# A nanobody against an Aquificales nucleotidyltransferase domain

The starting design is a nanobody that lays its three CDR loops and part of its framework against a mostly helical patch of the target, a polymerase beta nucleotidyltransferase domain-containing protein from Aquificales. Every structure and binding outcome here is computed rather than measured.

Target sequence: MRLYDFEKKALKRIFEDFDGEIYIFGSRLKNDKKGGDIDIILKPKKKLFLKDILKIQAKYFLLTDTNIDIIQYDENNPFIKEVMKNAKKLDLSSL

Starting design: QVQLVESGGGLVQPGGSLRLSCAASGFTLSSYDLYWVRQAPGKGPEWLSHMEAGGSYTKYTDSVKGRFTISRDNAKNTLYLQMNSLKPDDTAVYYCVAFDDFYKGEAYWGQGTQVTVSS

Computed backbone of the complex, before any changes:
């Protein structure tokens, strides 16, 4: 999992009040050297509305000048089911 | 009756310029953190630029830095995005967003304005 220190600090800050599971997927899990946005799947205890996801993304942009991609877990979405096979759970306390 | 209305989009050739406008009613733009965000077909939202409440600081994502300029006219209660050196990859629906971190308040945005860059 490839994360710079400033990205780790930003992830801790934007999710400090989040209740649920956080997963990373996509290019940040691969060994290739291409850059890319951090790709996140959220599995919240209470379903989030679009405005809640946008506030998280806005805070990440405020802290880092870069974007974060966030999707909410949906067990009925085939893309999410496929991605979850290789997604890694993010433990904010170990960052 | 809070409202944000984006305008100024259209079809433009690569290398061209457009100025987007975002007119606010029902609240004072200068009291909010203001953003431009775009969404291209089949992609998630991309946050492009931020103007801090009060207007003292602005910032840009790398893909638009040097080409796009965020500005505000307080007398008209309107936010702008000047877009220069446009590329096909800039094709998207563009939204302005007003967000107040201090109050955990609402994010306000409009229906967006389409920008299409094609040769």
């Amino acid at each position: 999992m490839r994360l710079y220190d400033f990205e780790k600090k930003a992830l801790k800050r934007i999710f400090e009040d989040f209740d649920g599971e956080i997963y990373i997927f996509g290019s940040r899990l691969k060994n290739d050297k291409k850059g890319g946005d951090i790709d996140i799947i959220l599995k919240p205890k209470k379903k989030l509305f679009l405005k809640d996801i946008l506030k998280i993304q806005a805070k990440y942009f405020l802290l880092t000048d870069t974007n974060i991609d966030i999707i909410q877990y949906d067990e009925n979405n085939p893309f999410i089911k496929e991605v979850m096979k290789n997604a890694k759970k993010l433990d904010l306390s170990s960052l | 009756q809070v409202q944000l209305v984006e305008s100024g989009g259209g079809l433009v050739q690569p290398g061209g310029s457009l100025r987007l406008s975002c007119a606010a009613s029902g609240f004072t733009l200068s009291s909010y953190d203001l953003y431009w965000v775009r969404q291209a077909p089949g992609k998630g939202p991309e946050w492009l630029s931020h103007m801090e409440a009060g207007g003292s600081y602005t910032k840009y994502t790398d893909s638009v830095k040097g080409r796009f300029t965020i500005s505000r006219d307080n007398a008209k209660n309107t936010l702008y995005l000047q877009m220069n050196s446009l590329k096909p990859d800039d094709t998207a629906v563009y939204y302005c967003v007003a967000f107040d971190d201090f109050y955990k308040g609402e994010a306000y945005w409009g229906q967006g304005t389409q920008v299409t860059v094609s040769s």

Numbering runs sequentially along each chain, without an antibody scheme. Residues belong to the binder unless marked as the target's.

Trp47 lies across target Leu54, Gln57, Ala58 and Phe61, and its backbone hydrogen-bonds to target Asn67. Tyr35 and His50 also meet target Phe61, while Trp109 rests on target Leu54. Binder Lys59 pairs with target Asp65. In CDR3, Phe99 and Gly105 engage target Lys55, and Glu106 pairs with target Lys51.

Each round alters the working design, the best so far, and its changes carry forward only if predicted affinity is higher.

## CDR2 and the loops around it

Q: Round 1 makes Y32L/E106D. Tyr32 has no stable target contact, and Glu106 forms a salt bridge with target Lys51. What happens?

A: Predicted affinity is higher, and both changes stay. Asp106 keeps the bridge, Leu32 remains off the target, and His50 and Phe102 gain contact with target Leu62. The shorter acid may seat CDR3 better, though either change could be responsible.

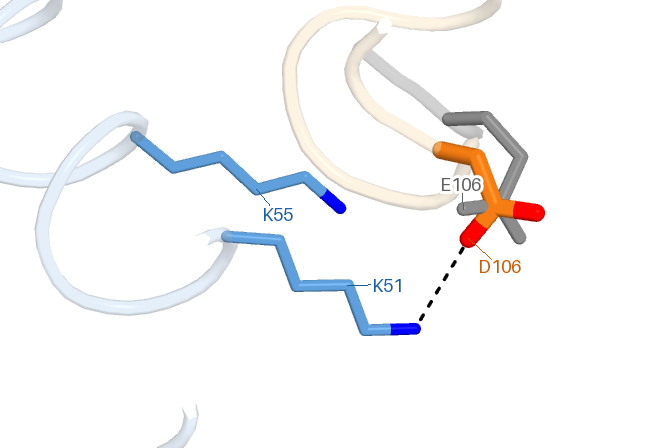
E106D beside target Lys51 and Lys55, with the old side chain gray, the new one orange and target residues blue. Throughout, dashed lines are the polar contacts of just the one model drawn; the text counts only contacts that most of the models share.

Q: His50 touches target Phe61 and Leu62, and the Gly105 backbone hydrogen-bonds to target Lys55. What does H50G/G105A do?

A: It lowers predicted affinity. Gly50 only grazes target Phe61, Ala105 loses the hydrogen bond, and Phe102 leaves target Leu62. Removing the ring probably leaves a gap, and alanine may constrain the loop.

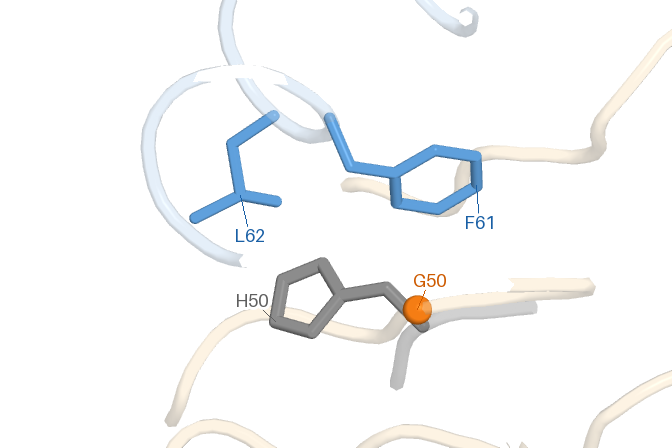
H50G beside target Phe61 and Leu62.

Q: From those same contacts, how does H50L/G105E fare?

A: Predicted affinity is again lower. Leu50 holds target Leu62 but not Phe61, and Glu105 keeps the backbone bond. That bond alone seems insufficient, so the histidine's shape or the glycine's flexibility may matter.

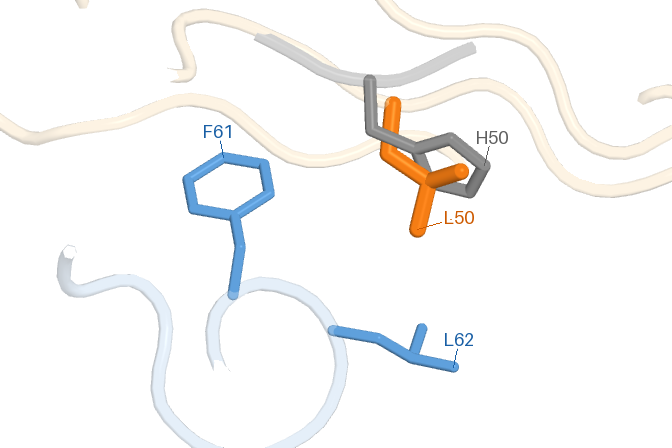
H50L beside target Phe61 and Leu62.

Q: Round 4 tries G55S/F102L. Gly55 makes no lasting contact, while Phe102 covers target Ala58, Lys59 and Leu62. What follows?

A: Predicted affinity is higher, so both join the working design. Ser55 stays off the target, Leu102 retains only target Lys59, and His50 loses target Leu62. These reduced contacts do not explain the gain.

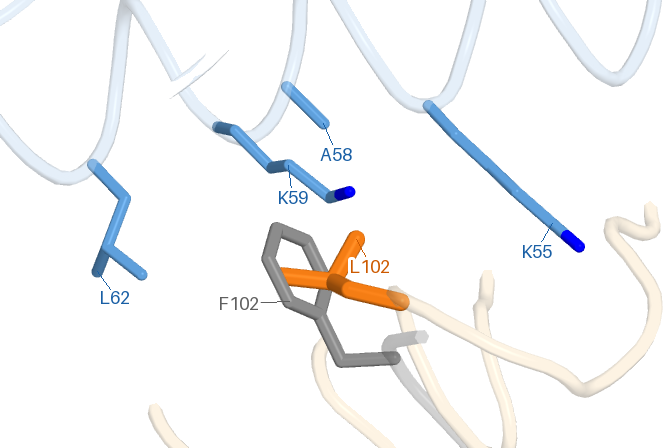
F102L with target Lys55, Ala58, Lys59 and Leu62.

Q: Tyr35 rests against target Ala58 and Phe61, and Asp101 brushes target Lys55. What comes of Y35L/D101I?

A: The pair has lower predicted affinity. Leu35 meets target Phe61 and Leu62, and Ile101 reaches target Lys59 and Leu62. However, Leu102 loses its contact, and binder Lys59 loses its hydrogen bond to the target Leu62 backbone. The new packing may come at the expense of more useful interactions.

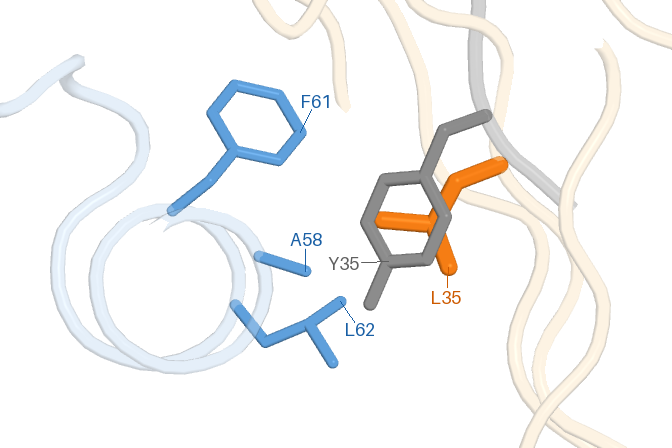
Y35L with target Ala58, Phe61 and Leu62.

## CDR3 and the target's lysines

Q: Phe99 contacts target Leu54, Lys55 and Ala58, and Tyr103 leans on target Lys59. What is the effect of F99I/Y103D?

A: Predicted affinity is higher, and both changes carry forward. Ile99 touches just target Lys55, Asp103 forms a salt bridge with target Lys59, and Tyr35 and His50 gain target Leu62. An acid plausibly suits this lysine-rich surface, though the smaller residue at 99 may also help.

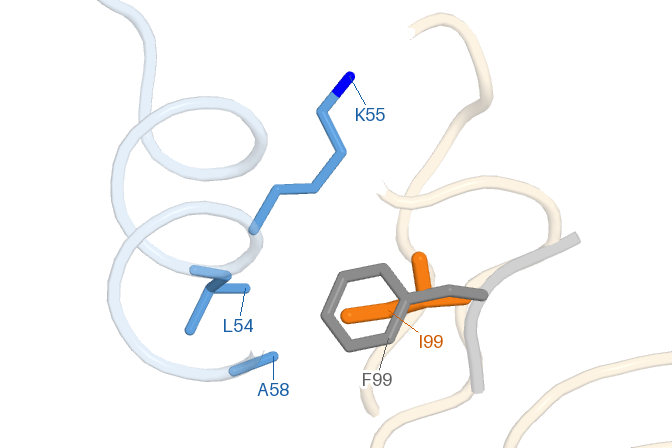
F99I with target Leu54, Lys55 and Ala58.

Q: Lys104 skims target Lys55, and Ala107 sits against target Lys51. How does K104D/A107L compare?

A: Predicted affinity is about the same, so the working design stands. Asp104 stays peripheral, Leu107 meets target Leu54, and Asp106 loses its salt bridge. The added hydrophobic contact may offset the loss.

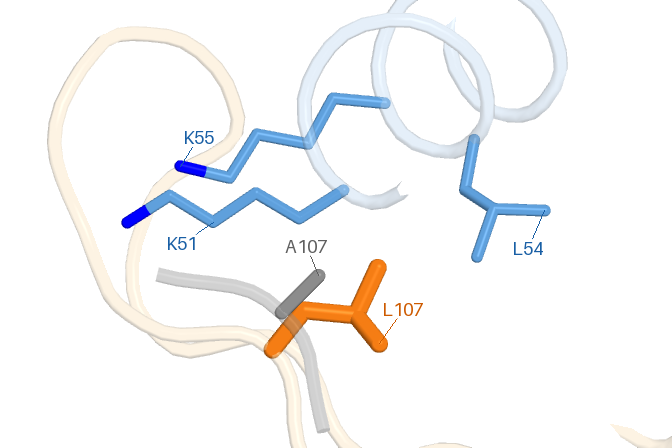
A107L with target Lys51, Leu54 and Lys55.

Q: Round 8 makes Y35F/G105R. Tyr35 now spans target Ala58, Phe61 and Leu62, and Gly105 still bonds to target Lys55. What results?

A: Predicted affinity is much lower. Phe35 keeps only target Phe61, and Arg105 has no stable contact. The missing hydroxyl, a bulky cation near target lysines, or both could be responsible.

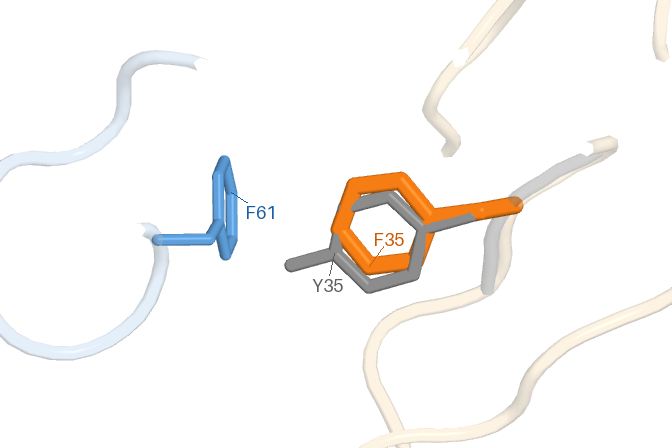
Y35F beside target Phe61, with the old binder laid onto the new pose.

Q: With Gly105 bonded to target Lys55 and Ala107 against target Lys51, what does G105L/A107R do?

A: It gives far lower predicted affinity. Leu105 touches target Leu54 and Lys55 but lacks the backbone bond, and Arg107 finds no steady partner. Leucine may distort the loop, while target Lys51 may repel the arginine.

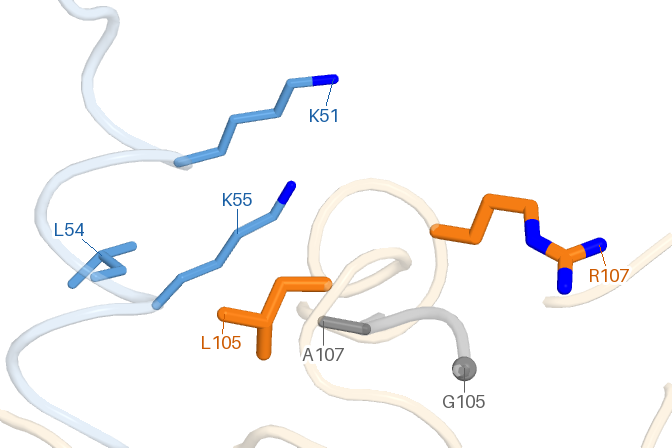
G105L/A107R with target Lys51, Leu54 and Lys55, the old binder overlaid on the new pose.

Q: Leu102 touches target Lys59, and Asp103 pairs with its charge. What about L102F/D103E?

A: Predicted affinity comes out lower. Phe102 spreads over target Lys55, Ala58, Lys59 and Leu62, but Glu103 loses the bridge and approaches target Asp17. One extra methylene appears to exchange attraction for repulsion.

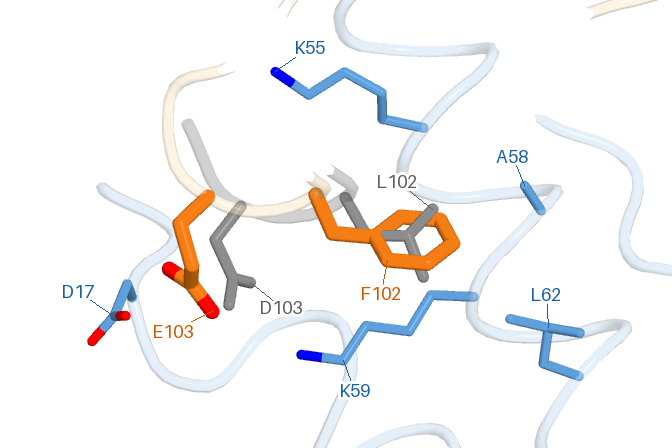
L102F/D103E with target Asp17, Lys55, Ala58, Lys59 and Leu62.

Q: Asp100 has no regular target partner, and Lys104 only brushes target Lys55. How does D100E/K104E fare?

A: Predicted affinity is essentially unchanged, and neither change is kept. Both glutamates remain as peripheral as their predecessors, which probably explains why even a charge reversal is tolerated.

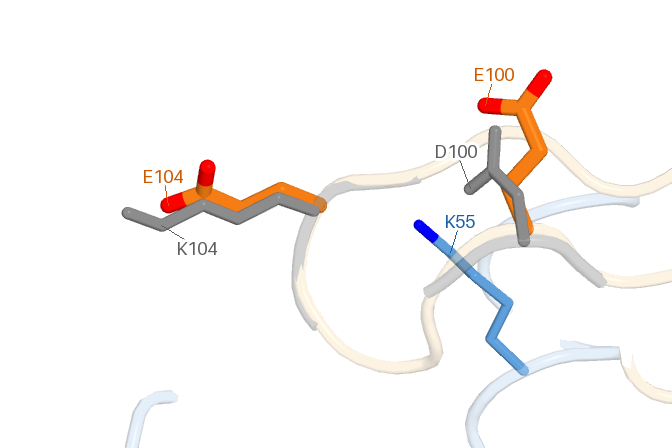
D100E/K104E with target Lys55.

Q: Round 12 restores two starting residues with I99F/D106E. Ile99 contacts target Lys55, and Asp106 bridges to target Lys51. What happens?

A: The reversion lowers predicted affinity. Phe99 regains target Leu54 and Ala58, but Glu106 scarcely reaches target Lys51, and Ala107 loses it. The larger side chains may displace this end of CDR3.

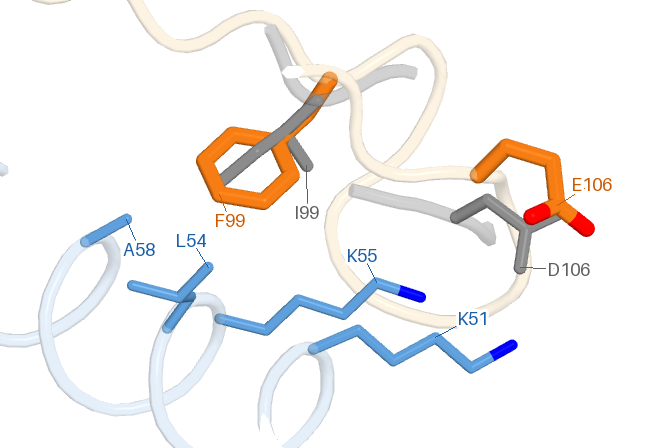
I99F/D106E with target Lys51, Leu54, Lys55 and Ala58.

Q: Asp103 pairs with target Lys59, and Gly105 bonds to target Lys55. What follows from D103E/G105D?

A: Predicted affinity is far lower. Asp105 gains a salt bridge to target Lys55, but Glu103 loses its own. The binder shifts, taking Trp47 off target Phe61 and bringing Pro45 onto target Leu50 and Ile53. A new charge pair apparently cannot make up for disturbed central packing.

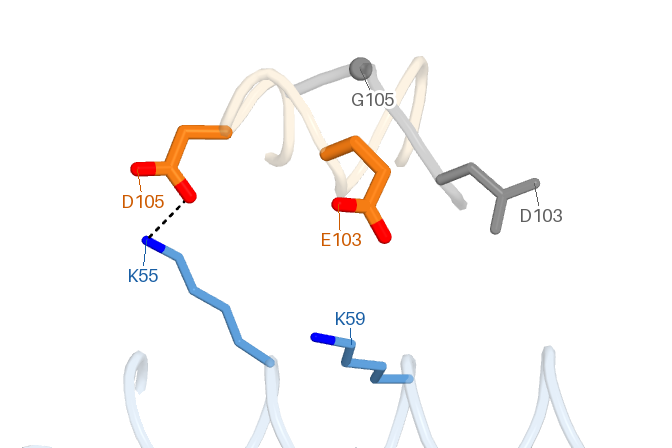
D103E/G105D with target Lys55 and Lys59, the old binder overlaid on the new pose.

## Around target Ala58, Phe61 and Leu62

Q: Binder Lys59 lies along target Phe61 and Leu62, hydrogen-bonds to the latter's backbone and pairs with target Asp65. Ile99 touches target Lys55. What does K59Y/I99M do?

A: It leaves predicted affinity much lower. Tyr59 merely rests against target Asp65, Met99 moves to target Ala58, and Thr61 loses its bond to the target Asp65 backbone. Losing the lysine's polar interactions is a likely cost, although methionine may contribute.

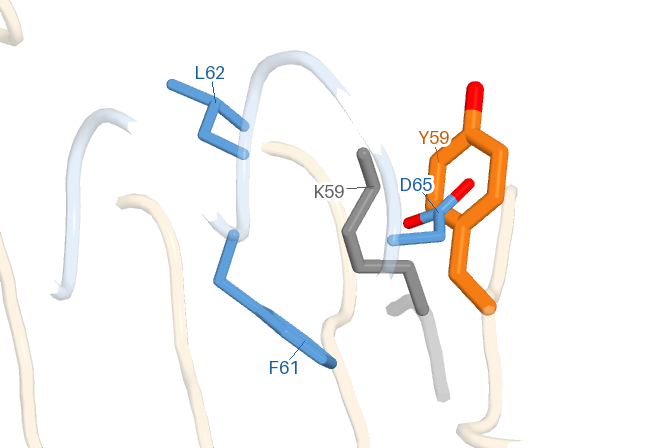
K59Y with target Phe61, Leu62 and Asp65.

Q: Tyr35 meets target Ala58, Phe61 and Leu62, and Leu102 meets target Lys59. How does Y35W/L102W compare?

A: Predicted affinity is sharply lower. Trp35 keeps the same partners and Trp102 adds target Lys55, Ala58 and Leu62, but the Asp103 salt bridge disappears. The large rings may crowd their neighbours out of position.

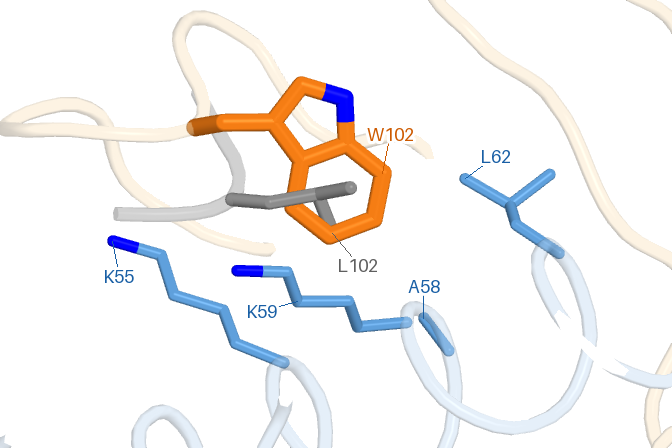
L102W with target Lys55, Ala58, Lys59 and Leu62.

Q: Round 16 tries Y35L/G105N, with Tyr35 on that same patch and Gly105 bonded to target Lys55. What results?

A: The result is much lower predicted affinity. Asn105 preserves the backbone bond, but Leu35 misses target Ala58. Hydrogen bonds from Trp47 to target Gln57 and from binder Lys59 to target Leu62 vanish. The latter also broke in round 5, suggesting that Tyr35 supports its neighbours.

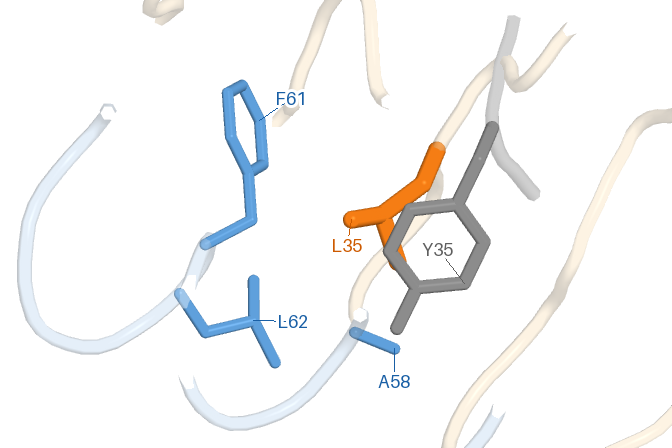
Y35L with target Ala58, Phe61 and Leu62.

Q: Leu102 rests on target Lys59, and Asp106 pairs with target Lys51. What comes of L102Q/D106W?

A: Predicted affinity is lower. Gln102 only grazes target Lys55, Trp106 contacts target Lys51 without a charge to offer, and Asp103 loses its bridge too. Weaker electrostatic attraction is a plausible cause.

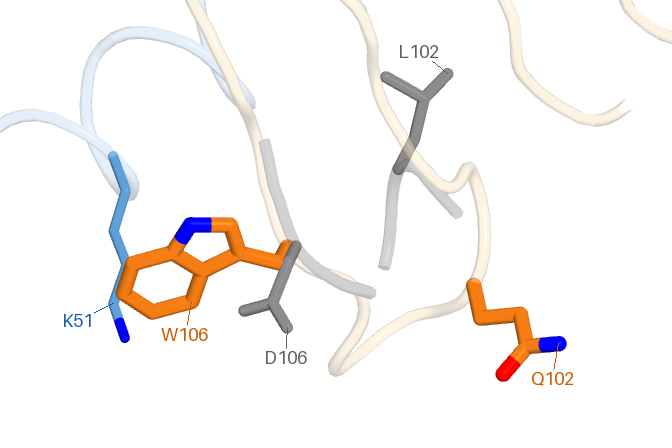
L102Q/D106W with target Lys51.

Q: Leu34 has no stable target contact, and Ile99 touches target Lys55. What is the effect of L34M/I99Y?

A: Predicted affinity ends up far lower. Met34 stays off the target, while Tyr99 meets target Lys55 and Ala58. Tyr35 loses target Ala58 and Trp47 loses target Gln57, so the new ring may intrude on their packing.

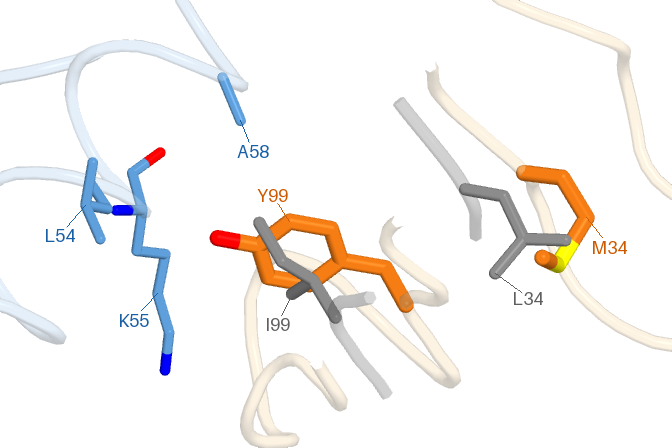
L34M/I99Y with target Leu54, Lys55 and Ala58.

Q: Ile99 lies against target Lys55, which Lys104 just skims. How does I99L/K104R fare?

A: Despite the conservative chemistry, predicted affinity is much lower. Leu99 only brushes target Ala58, Arg104 stays peripheral, and Trp47 loses its bond to target Gln57. Since position 104 tolerated acids, isoleucine's branching is the likelier factor, though arginine is not ruled out.

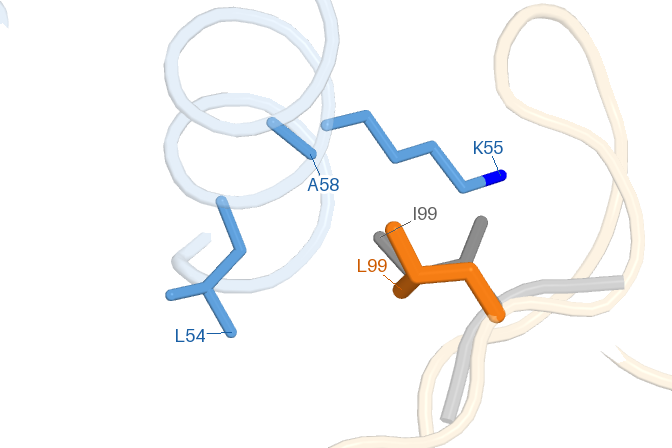
I99L with target Leu54, Lys55 and Ala58.

## The whole interface

The best design is the one reached in round 6, carrying Y32L/G55S/F99I/F102L/Y103D/E106D. Its predicted affinity is far higher than the starting design's, and its interface is modelled with confidence.

Final design: QVQLVESGGGLVQPGGSLRLSCAASGFTLSSLDLYWVRQAPGKGPEWLSHMEAGSSYTKYTDSVKGRFTISRDNAKNTLYLQMNSLKPDDTAVYYCVAIDDLDKGDAYWGQGTQVTVSS

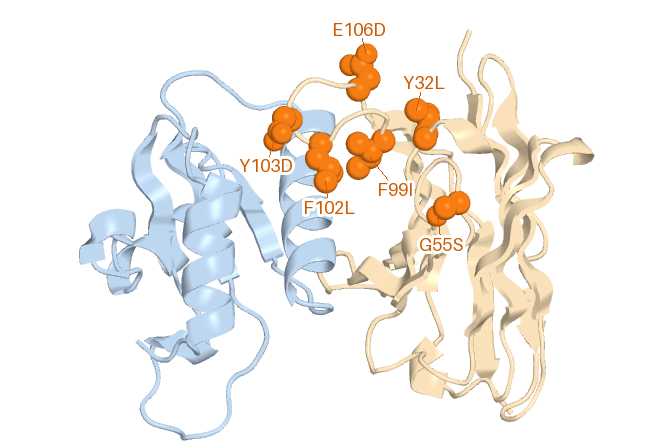
The final complex, with the target pale blue, the binder pale orange and side chains that differ from the start as orange spheres.

Because changes came in pairs, preferences at single positions are inferences. On the hydrophobic strip of target Leu54, Ala58, Phe61 and Leu62, the predictions favor keeping Tyr35 and His50, alongside Trp47 and Trp109, which were never varied. They also favor lysine at binder position 59, where it combines packing, a hydrogen bond and a salt bridge to target Asp65.

Along the target's lysines, the predictions favor short acids and moderately sized aliphatic residues. Asp103 pairs with target Lys59 and Asp106 with target Lys51, while Ile99, Leu102 and Ala107 lie against target Lys59, Lys55 or Lys51. Gly105 bonds to target Lys55 through its backbone, and every pair that replaces it has lower predicted affinity. Positions 100 and 104 appear to accept either acid.

The predictions argue against aromatics at 99 or 102, a longer acid at 103, arginine at 105 or 107, and replacing Tyr35. They favor side chains that preserve their neighbours' hydrogen bonds and salt bridges over those that simply touch more of the target.